Binding the Surface of Bovine Mitochondrial Thioredoxin with an Antibody Fv

This site on the thioredoxin domain of bovine mitochondrial thioredoxin poses a problem of mixed chemistry. An exposed tryptophan and isoleucines lie among charged residues, so a binder must cover nonpolar surface without stranding charges away from water. All structures and binding outcomes here are computational predictions, not measurements.

Target: TFNIQDGPDFQDRVVNSETPVVVDFHAQWCGPCKILGPRLEKVVAKQHGKVVMAKVDIDDHTDLALEYEVSAVPTVLAMKNGDVVDKFVGIKDEDQLEAFLKKLIG

Starting design: VH: QVQLVQSGAEVKKPGASVKVSCKASGYTFTIPIINWVRQAPRQGLEWMGMIRPKIGVARYAQKFKDRVTMTRDTSTSTVYMELSSLRSEDTAVYYCARLDLAITDDEIEDYWGQGTLVTVSS VL: DIVMTQTPLSLSVTPGQPASISCRSSESLNVLDDISLLYWYLHKPGQPPQLLIYLASNRLSGVPDRFSGSGSGTDFTLKISRVEAEDVGVYYCMQDEKLPLTFGGGTKVEIK

The predicted pose of the binder on its target:
Amino acid sequence: TFNIQDGPDFQDRVVNSETPVVVDFHAQWCGPCKILGPRLEKVVAKQHGKVVMAKVDIDDHTDLALEYEVSAVPTVLAMKNGDVVDKFVGIKDEDQLEAFLKKLIG
Amino acid sequence: QVQLVQSGAEVKKPGASVKVSCKASGYTFTIPIINWVRQAPRQGLEWMGMIRPKIGVARYAQKFKDRVTMTRDTSTSTVYMELSSLRSEDTAVYYCARLDLAITDDEIEDYWGQGTLVTVSS
Amino acid sequence: DIVMTQTPLSLSVTPGQPASISCRSSESLNVLDDISLLYWYLHKPGQPPQLLIYLASNRLSGVPDRFSGSGSGTDFTLKISRVEAEDVGVYYCMQDEKLPLTFGGGTKVEIK
């Protein structure tokens, strides 16, 4: 799990990643984000490196939030080969998160 | 030790503005957000808004949106809350607070300034 | 905005007796796994507010075990098993589900 530092960092570690990436768009003022983030981290860790997790603070990276049409937090994007292949907004339980990742990996 | 030290009490007339400072120490100033909460006499606590010191972006409660401005100075580790067009009902104690309510750590950290009394009277 | 309603408005308690404070939210504060974004604060005269309970039922480090929180959804309770003189003040519930952060109206606890 890593926090995106700037646009070049996102390009390198997410867009150009050879491994599928889940991107967690969050904000420090978002209570539900504080619950989702750790849950998603745990589920990603169970995938043994088949997917990596990137975190984007929307207040730090308004450009990325606009580019990917993120208008609410939390929002999670599934990205593969630089393309968004799936998305959800809001809270998911562990089973739903596992299903989300399985679709991305598989 | 984390400390939030606020500026002293102020007396203002209706229509004036007040700017309260909150100087932070004992931690990396740019990382946590700072909230502003006030309490008027015989009333409860009321959230006014928050600022992210790293980038200076603030979010305000709708009630105060047109009259409040929150800013910061990273060189002095200080945040500011300015409330304009003061009315008598703005008489209150104003607090800055680091409400670090993260759930992933063994400890939750919650730090408040000592409060600043602002009295608005004609 | 999420409205937080506390009852009672005040309690006058004989030292050593229990106290119970209720908080009701206008919307569910539940998130995953029955976690509720509900917090309890104590505001003593002359001091800033202090956090006692986070996520409805967890005591902050250093808070005496006579304080306990319970509840989920829209109904929450703070209990003090044996009220002591140092517990005097106004207790507030607060929600962090969505902005703006909102507090209950407060419950004043006094010693008889």

Numbering is sequential along each chain. Binder residues are marked VH or VL, and unmarked residues are the target's. Initially, CDR-H1 meets Gln28, CDR-H2 faces Asp57, Asp59 and Asp60, and CDR-H2 and CDR-L3 share Trp29. CDR-H3 and CDR-L1 cover the helix bearing Lys34 and Ile35. Each candidate is built on the best design so far and compared with it, and only improvements are carried forward.

1. The VL Asp96→Gly/VL Leu99→Ile variant, modelled with the target, is seemingly a weaker binder. In CDR-L3, the aspartate forms a salt bridge with Lys34 and the leucine rests against Trp29. The candidate cannot be placed reliably, so lost charge and altered branching are only possible explanations.

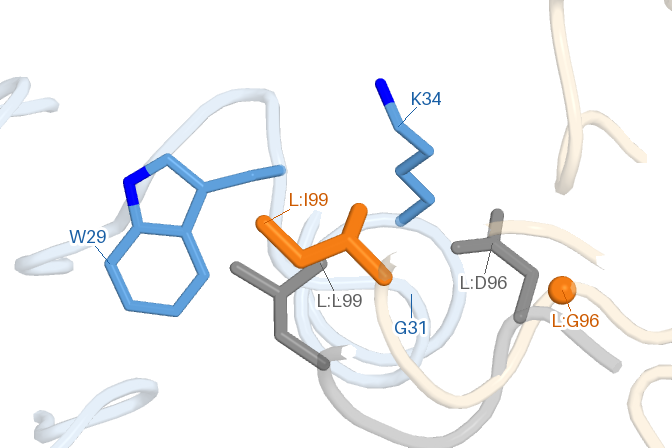
VL Asp96→Gly/VL Leu99→Ile near Trp29, Gly31 and Lys34, with old side chains gray, new ones orange and target residues blue. Throughout, dashed lines are the polar contacts of just the one model drawn; the text counts only contacts that most of the models share.

2. The VH Lys54→Arg/VH Arg59→Leu variant is predicted to bind about as tightly as the best design so far. In CDR-H2, VH Arg54 preserves the salt bridge to Asp60, while VH Leu59 keeps the Trp29 contact but gives up the bridge to Asp59. That second ion pair appears dispensable.

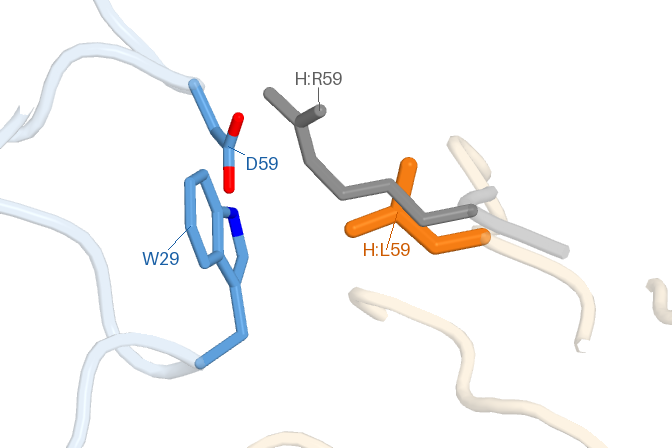
VH Arg59→Leu beside Trp29 and Asp59.

3. Introduced into the binder, VH Arg59→Gly/VL Asp96→Tyr leaves predicted affinity roughly conserved. Glycine abandons Trp29 and Asp59. Tyrosine trades the Lys34 salt bridge for packing against Gly31 and Lys34, while VH Ile103 loses touch with Lys34. Either the original contacts matter little, or gains and losses cancel.

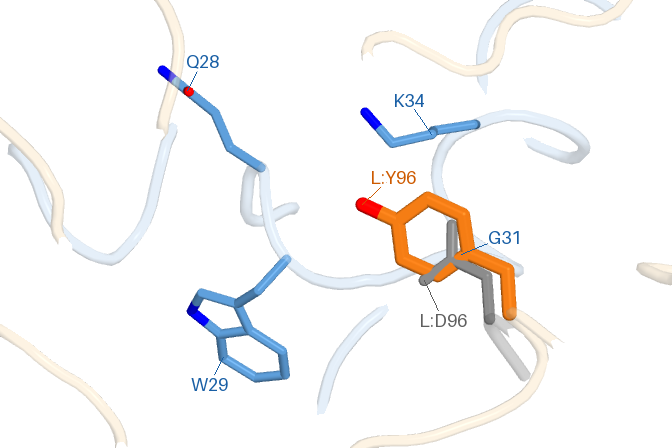
VL Asp96→Tyr with Gln28, Trp29, Gly31 and Lys34.

4. When VH Ala102→Val/VH Ile103→Leu is introduced, predicted binding declines. In CDR-H3, the alanine has no lasting target contact, whereas the isoleucine lies against Lys34 and Ile35. No dependable structure emerges, but both substitutions preserve nonpolar character, which suggests a problem of shape.

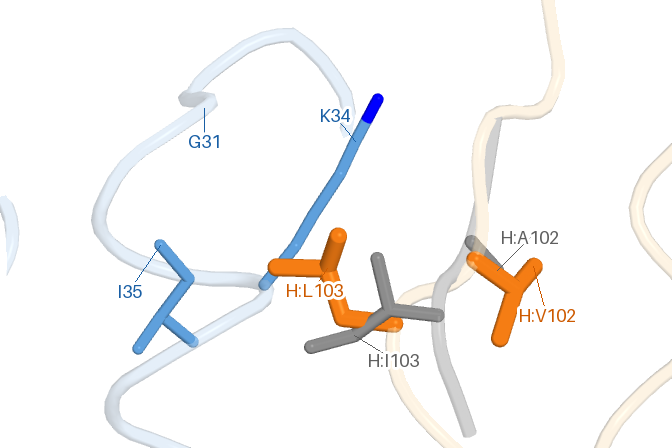
VH Ala102→Val/VH Ile103→Leu near Gly31, Lys34 and Ile35.

5. The binder carrying VH Thr104→Phe/VL Leu99→Val is predicted to underperform the best design so far. Beforehand, the CDR-H3 threonine contacts Pro38 and the leucine contacts Trp29; afterwards, the arrangement is uncertain. Phenylalanine may crowd the helix, or the shorter valine may fall short of the tryptophan.

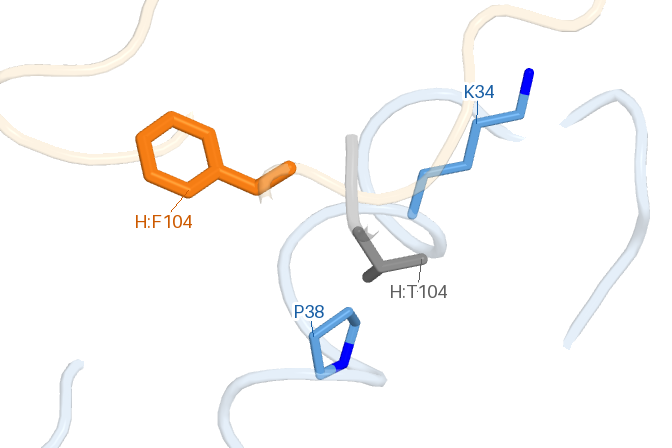
VH Thr104→Phe near Lys34 and Pro38, superimposed on the earlier design's pose.

6. The VH Lys54→Gly/VL Asp33→Trp variant appears weaker when modelled with the target. Glycine removes the charge that pairs with Asp60, and tryptophan adds bulk at a CDR-L1 position with no stable target contact. The new contacts are unresolved, though the missing salt bridge is a plausible cost.

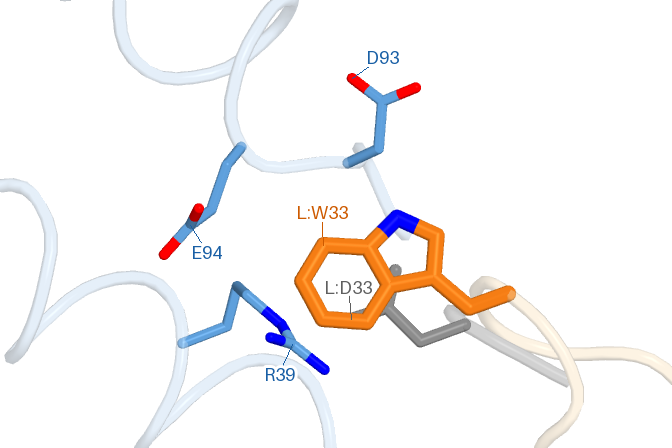
VL Asp33→Trp with Arg39, Asp93 and Glu94.

7. The complex with the VH Ile31→Ser/VL Glu97→Leu variant is predicted to be tighter, and both substitutions are kept. In CDR-H1, serine retains the backbone hydrogen bond to Gln28, which needs no particular side chain. In CDR-L3, leucine only grazes Pro32, as glutamate does. These contacts do not explain the gain.

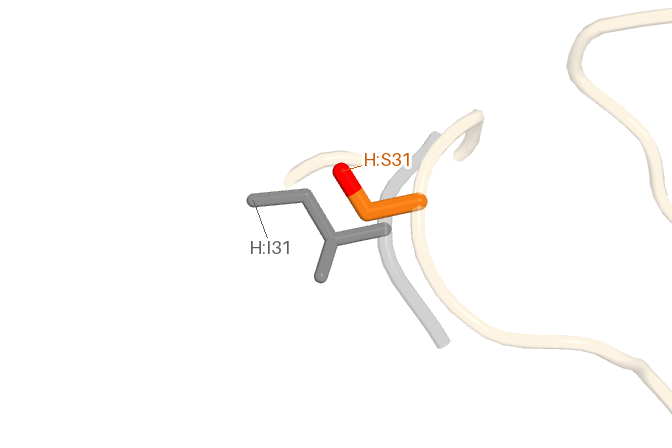
VH Ile31→Ser, with no target residue near enough to draw.

8. Introducing VH Arg52→Leu/VL Asp34→Gly severely compromises predicted affinity. The CDR-H2 arginine lies against Gln28 and bridges both Asp57 and Asp60, while the CDR-L1 aspartate makes no persistent target contact. The candidate has no trustworthy placement. Leucine cannot pair with carboxylates, making it the likelier cause, although glycine could also loosen its loop.

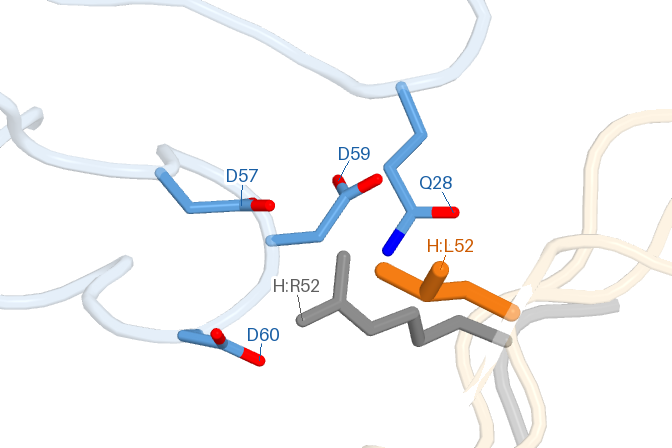
VH Arg52→Leu overlaid on the earlier design's pose, with Gln28, Asp57, Asp59 and Asp60.

9. With VH Ile55→Thr/VH Arg59→Gln, predicted binding improves, and this becomes the best design so far. The isoleucine's packing against Asp59 gives way to threonine's faint contact with Asp59 and Asp60. Glutamine stays against Trp29 without the Asp59 salt bridge. Neutral polar groups may suit this edge of CDR-H2, but neither substitution can be credited alone.

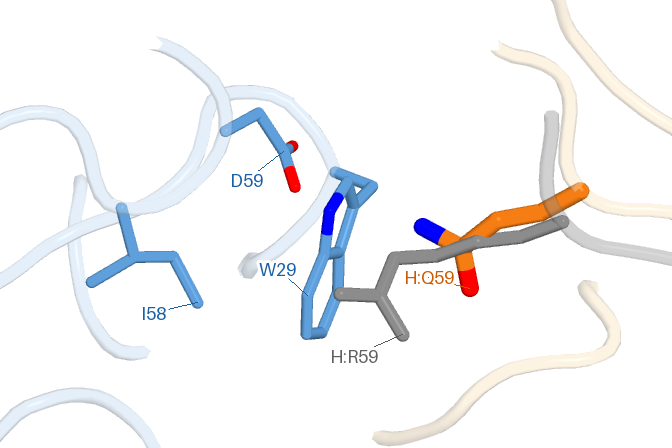
VH Arg59→Gln beside Trp29, Ile58 and Asp59.

10. The binder carrying VH Ile33→Gly/VH Leu101→Trp falls far behind in predicted binding. The CDR-H1 isoleucine covers Gln28 and Trp29 and makes a backbone hydrogen bond to Gln28; the CDR-H3 leucine merely brushes Lys34. Without a reliable complex, we can only infer that glycine leaves a gap or tryptophan causes crowding.

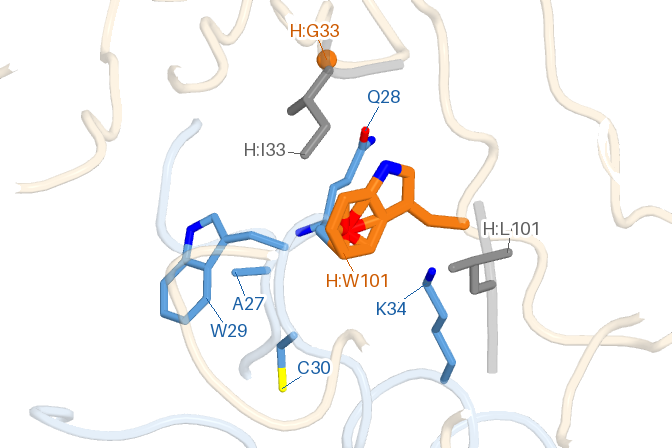
VH Ile33→Gly/VH Leu101→Trp near Gln28, Trp29 and Lys34.

11. The VH Arg52→Tyr/VH Lys54→Tyr variant, as modelled, is a much weaker binder. The original pair supplies the salt bridges to Asp57 and Asp60, with the arginine also lying against Asp59. Where the tyrosines would settle is unclear, but both are neutral. As in candidate 8, the acidic patch seems to need positive charge.

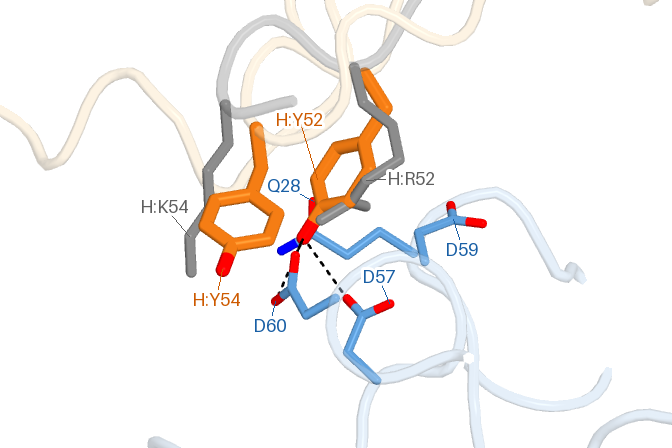
VH Arg52→Tyr/VH Lys54→Tyr with Gln28, Asp57, Asp59 and Asp60.

12. The VH Met50→Val/VH Asp100→Glu variant forms a tighter predicted complex and is carried forward. Valine keeps methionine's contact with Trp29, while the acidic CDR-H3 residue shifts its glancing contact from Lys34 to Gln28. Elsewhere, VH Thr55 gains a hydrogen bond to the Asp59 backbone and packs against Asp60, and VH Val57 meets Asp59. A closer seating of CDR-H2 may account for the improvement.

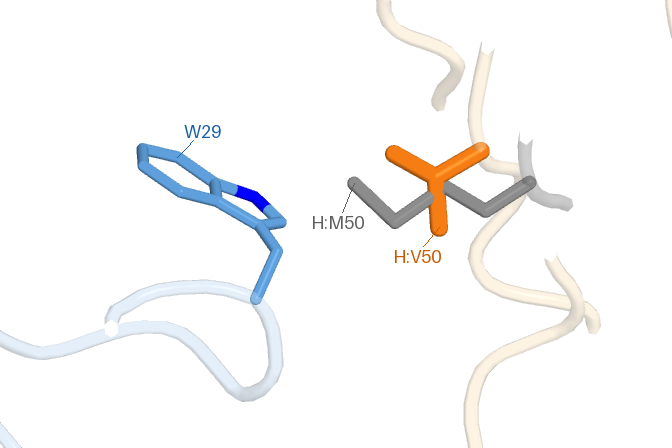
VH Met50→Val beside Trp29.

13. Introduced together, VH Ile33→Pro/VH Ile103→Val gives a sharply reduced predicted affinity. The first isoleucine engages Gln28 and Trp29, the second Lys34 and Ile35, and their replacements cannot be positioned with confidence. Proline lacks an amide hydrogen and may disrupt the backbone bond to Gln28, while valine offers the helix less surface.

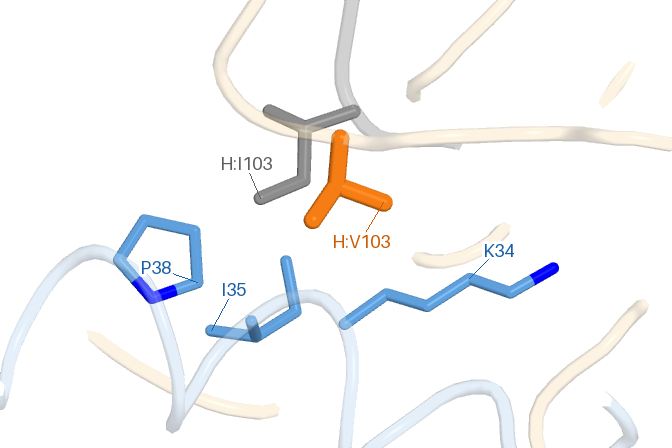
VH Ile103→Val with Lys34, Ile35 and Pro38.

14. When VH Pro32→Ala/VL Leu99→Asn is introduced, computed binding declines steeply. Alanine, like proline, only skims Gln28, but asparagine largely loses leucine's contact with Trp29. VH Arg52 gains a hydrogen bond to Gln28, yet VH Ile33 and VH Thr55 lose their hydrogen bonds to the target, and VH Val50 leaves Trp29. Poorer burial of the tryptophan may be responsible, as may a looser CDR-H1.

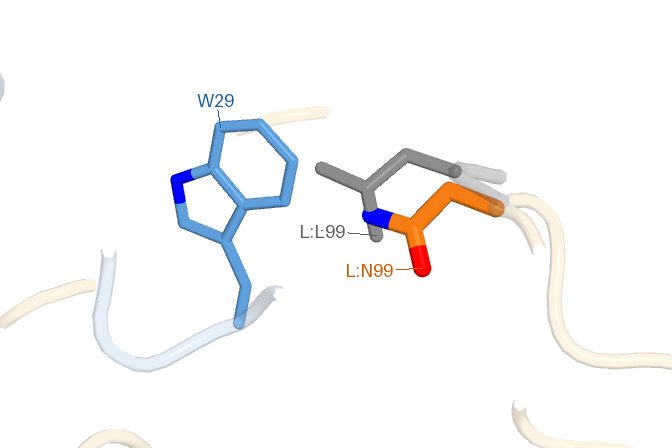
VL Leu99→Asn beside Trp29.

15. The binder carrying VH Val50→Met/VH Gln59→Arg roughly matches the best design so far in predicted binding. Both restored residues still contact Trp29, and the Asp59 salt bridge returns. Backbone hydrogen bonds link VH Leu101 to Lys34 and VL Asp96 to Gly31, and VL Leu97 settles against Pro32, although VH Ile103 loses Lys34. Extra contacts need not bring a net benefit.

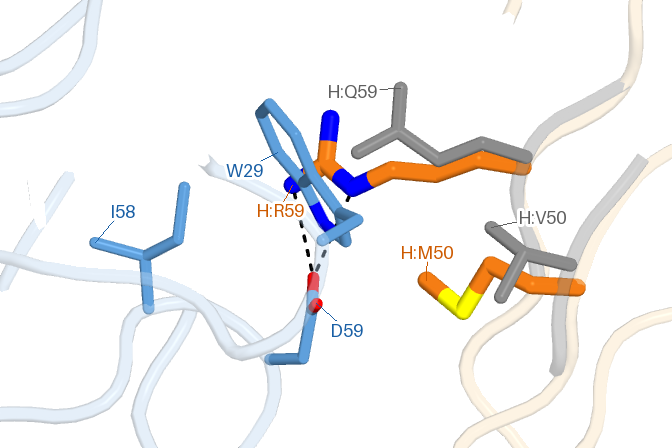
VH Val50→Met/VH Gln59→Arg near Trp29, Ile58 and Asp59.

16. The VH Ile33→Thr/VH Glu100→Asp variant, modelled with the target, seems a far weaker binder. Threonine scarcely reaches Gln28, losing the backbone hydrogen bond and the Trp29 packing, while aspartate drops glutamate's marginal contact with Gln28. VL Leu55 newly meets the target's Ile35. Candidates 10 and 13 also point toward the loss of VH Ile33, though none isolates it.

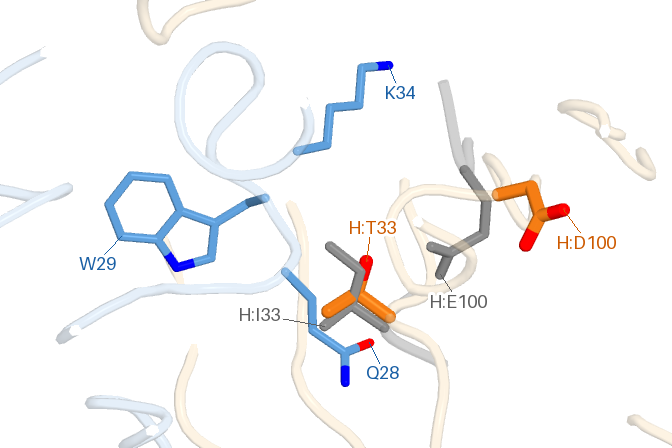
VH Ile33→Thr/VH Glu100→Asp with Gln28, Trp29 and Lys34.

17. The complex with the VH Gln59→Phe/VL Leu32→Met variant is predicted to be much less tight. Both positions keep their partners: Trp29 for phenylalanine, and Arg39, Ile91, Lys92 and Asp93 for the CDR-L1 methionine. However, the changes at VH Ile33, VH Val50, VH Arg52 and VH Thr55 seen in candidate 14 recur. The new shapes may displace neighbouring loops while preserving their own contacts.

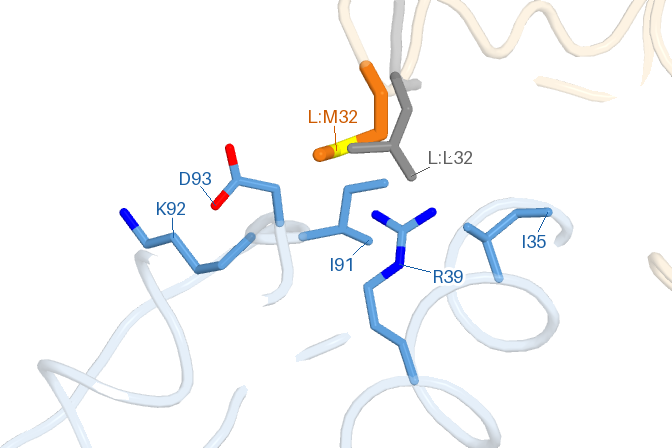
VL Leu32→Met with Ile35, Arg39, Ile91, Lys92 and Asp93 of the target.

The best design overall is candidate 12, which carries VH Ile31→Ser/VH Met50→Val/VH Ile55→Thr/VH Arg59→Gln/VH Asp100→Glu/VL Glu97→Leu. It is predicted to bind far better than the starting design, with moderate confidence in its modelled interface.

Final design: VH: QVQLVQSGAEVKKPGASVKVSCKASGYTFTSPIINWVRQAPRQGLEWMGVIRPKTGVAQYAQKFKDRVTMTRDTSTSTVYMELSSLRSEDTAVYYCARLELAITDDEIEDYWGQGTLVTVSS VL: DIVMTQTPLSLSVTPGQPASISCRSSESLNVLDDISLLYWYLHKPGQPPQLLIYLASNRLSGVPDRFSGSGSGTDFTLKISRVEAEDVGVYYCMQDLKLPLTFGGGTKVEIK

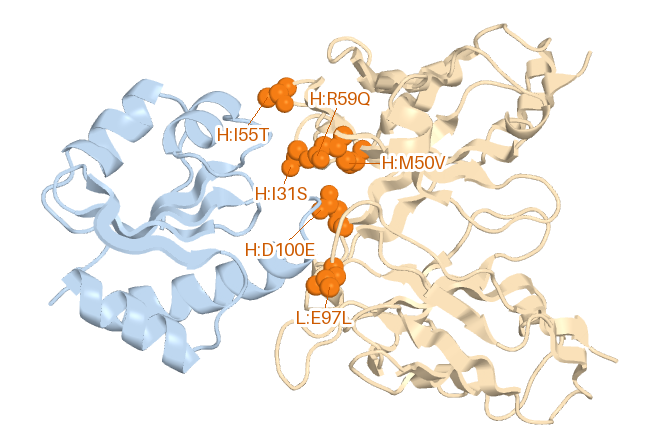
The final complex, with the target pale blue, the binder pale orange and side chains that differ from the start as orange spheres.

Because substitutions come in pairs, preferences at single positions remain inferences. The predictions favor positive charge opposite Asp57 and Asp60, supplied by VH Arg52 and by lysine or arginine at VH 54, with the small polar VH Thr55 alongside. Around Trp29 they favor aliphatic side chains: VH Ile33, which also holds Gln28 through a backbone hydrogen bond, VL Leu99, and valine or methionine at VH 50. VH Ile103, VL Val31, VL Leu32, VL Ile35 and VL Leu37 provide nonpolar cover for the helix.

Salt bridges to Asp59 and Lys34 appear optional, and VH 59 accepts several side chains, though phenylalanine is suspect. The predictions argue against neutralizing VH Arg52 or VH Lys54, and against shortening or reshaping VH Ile33, VH Ile103, VL Leu32 or VL Leu99, even by substitutions that look conservative.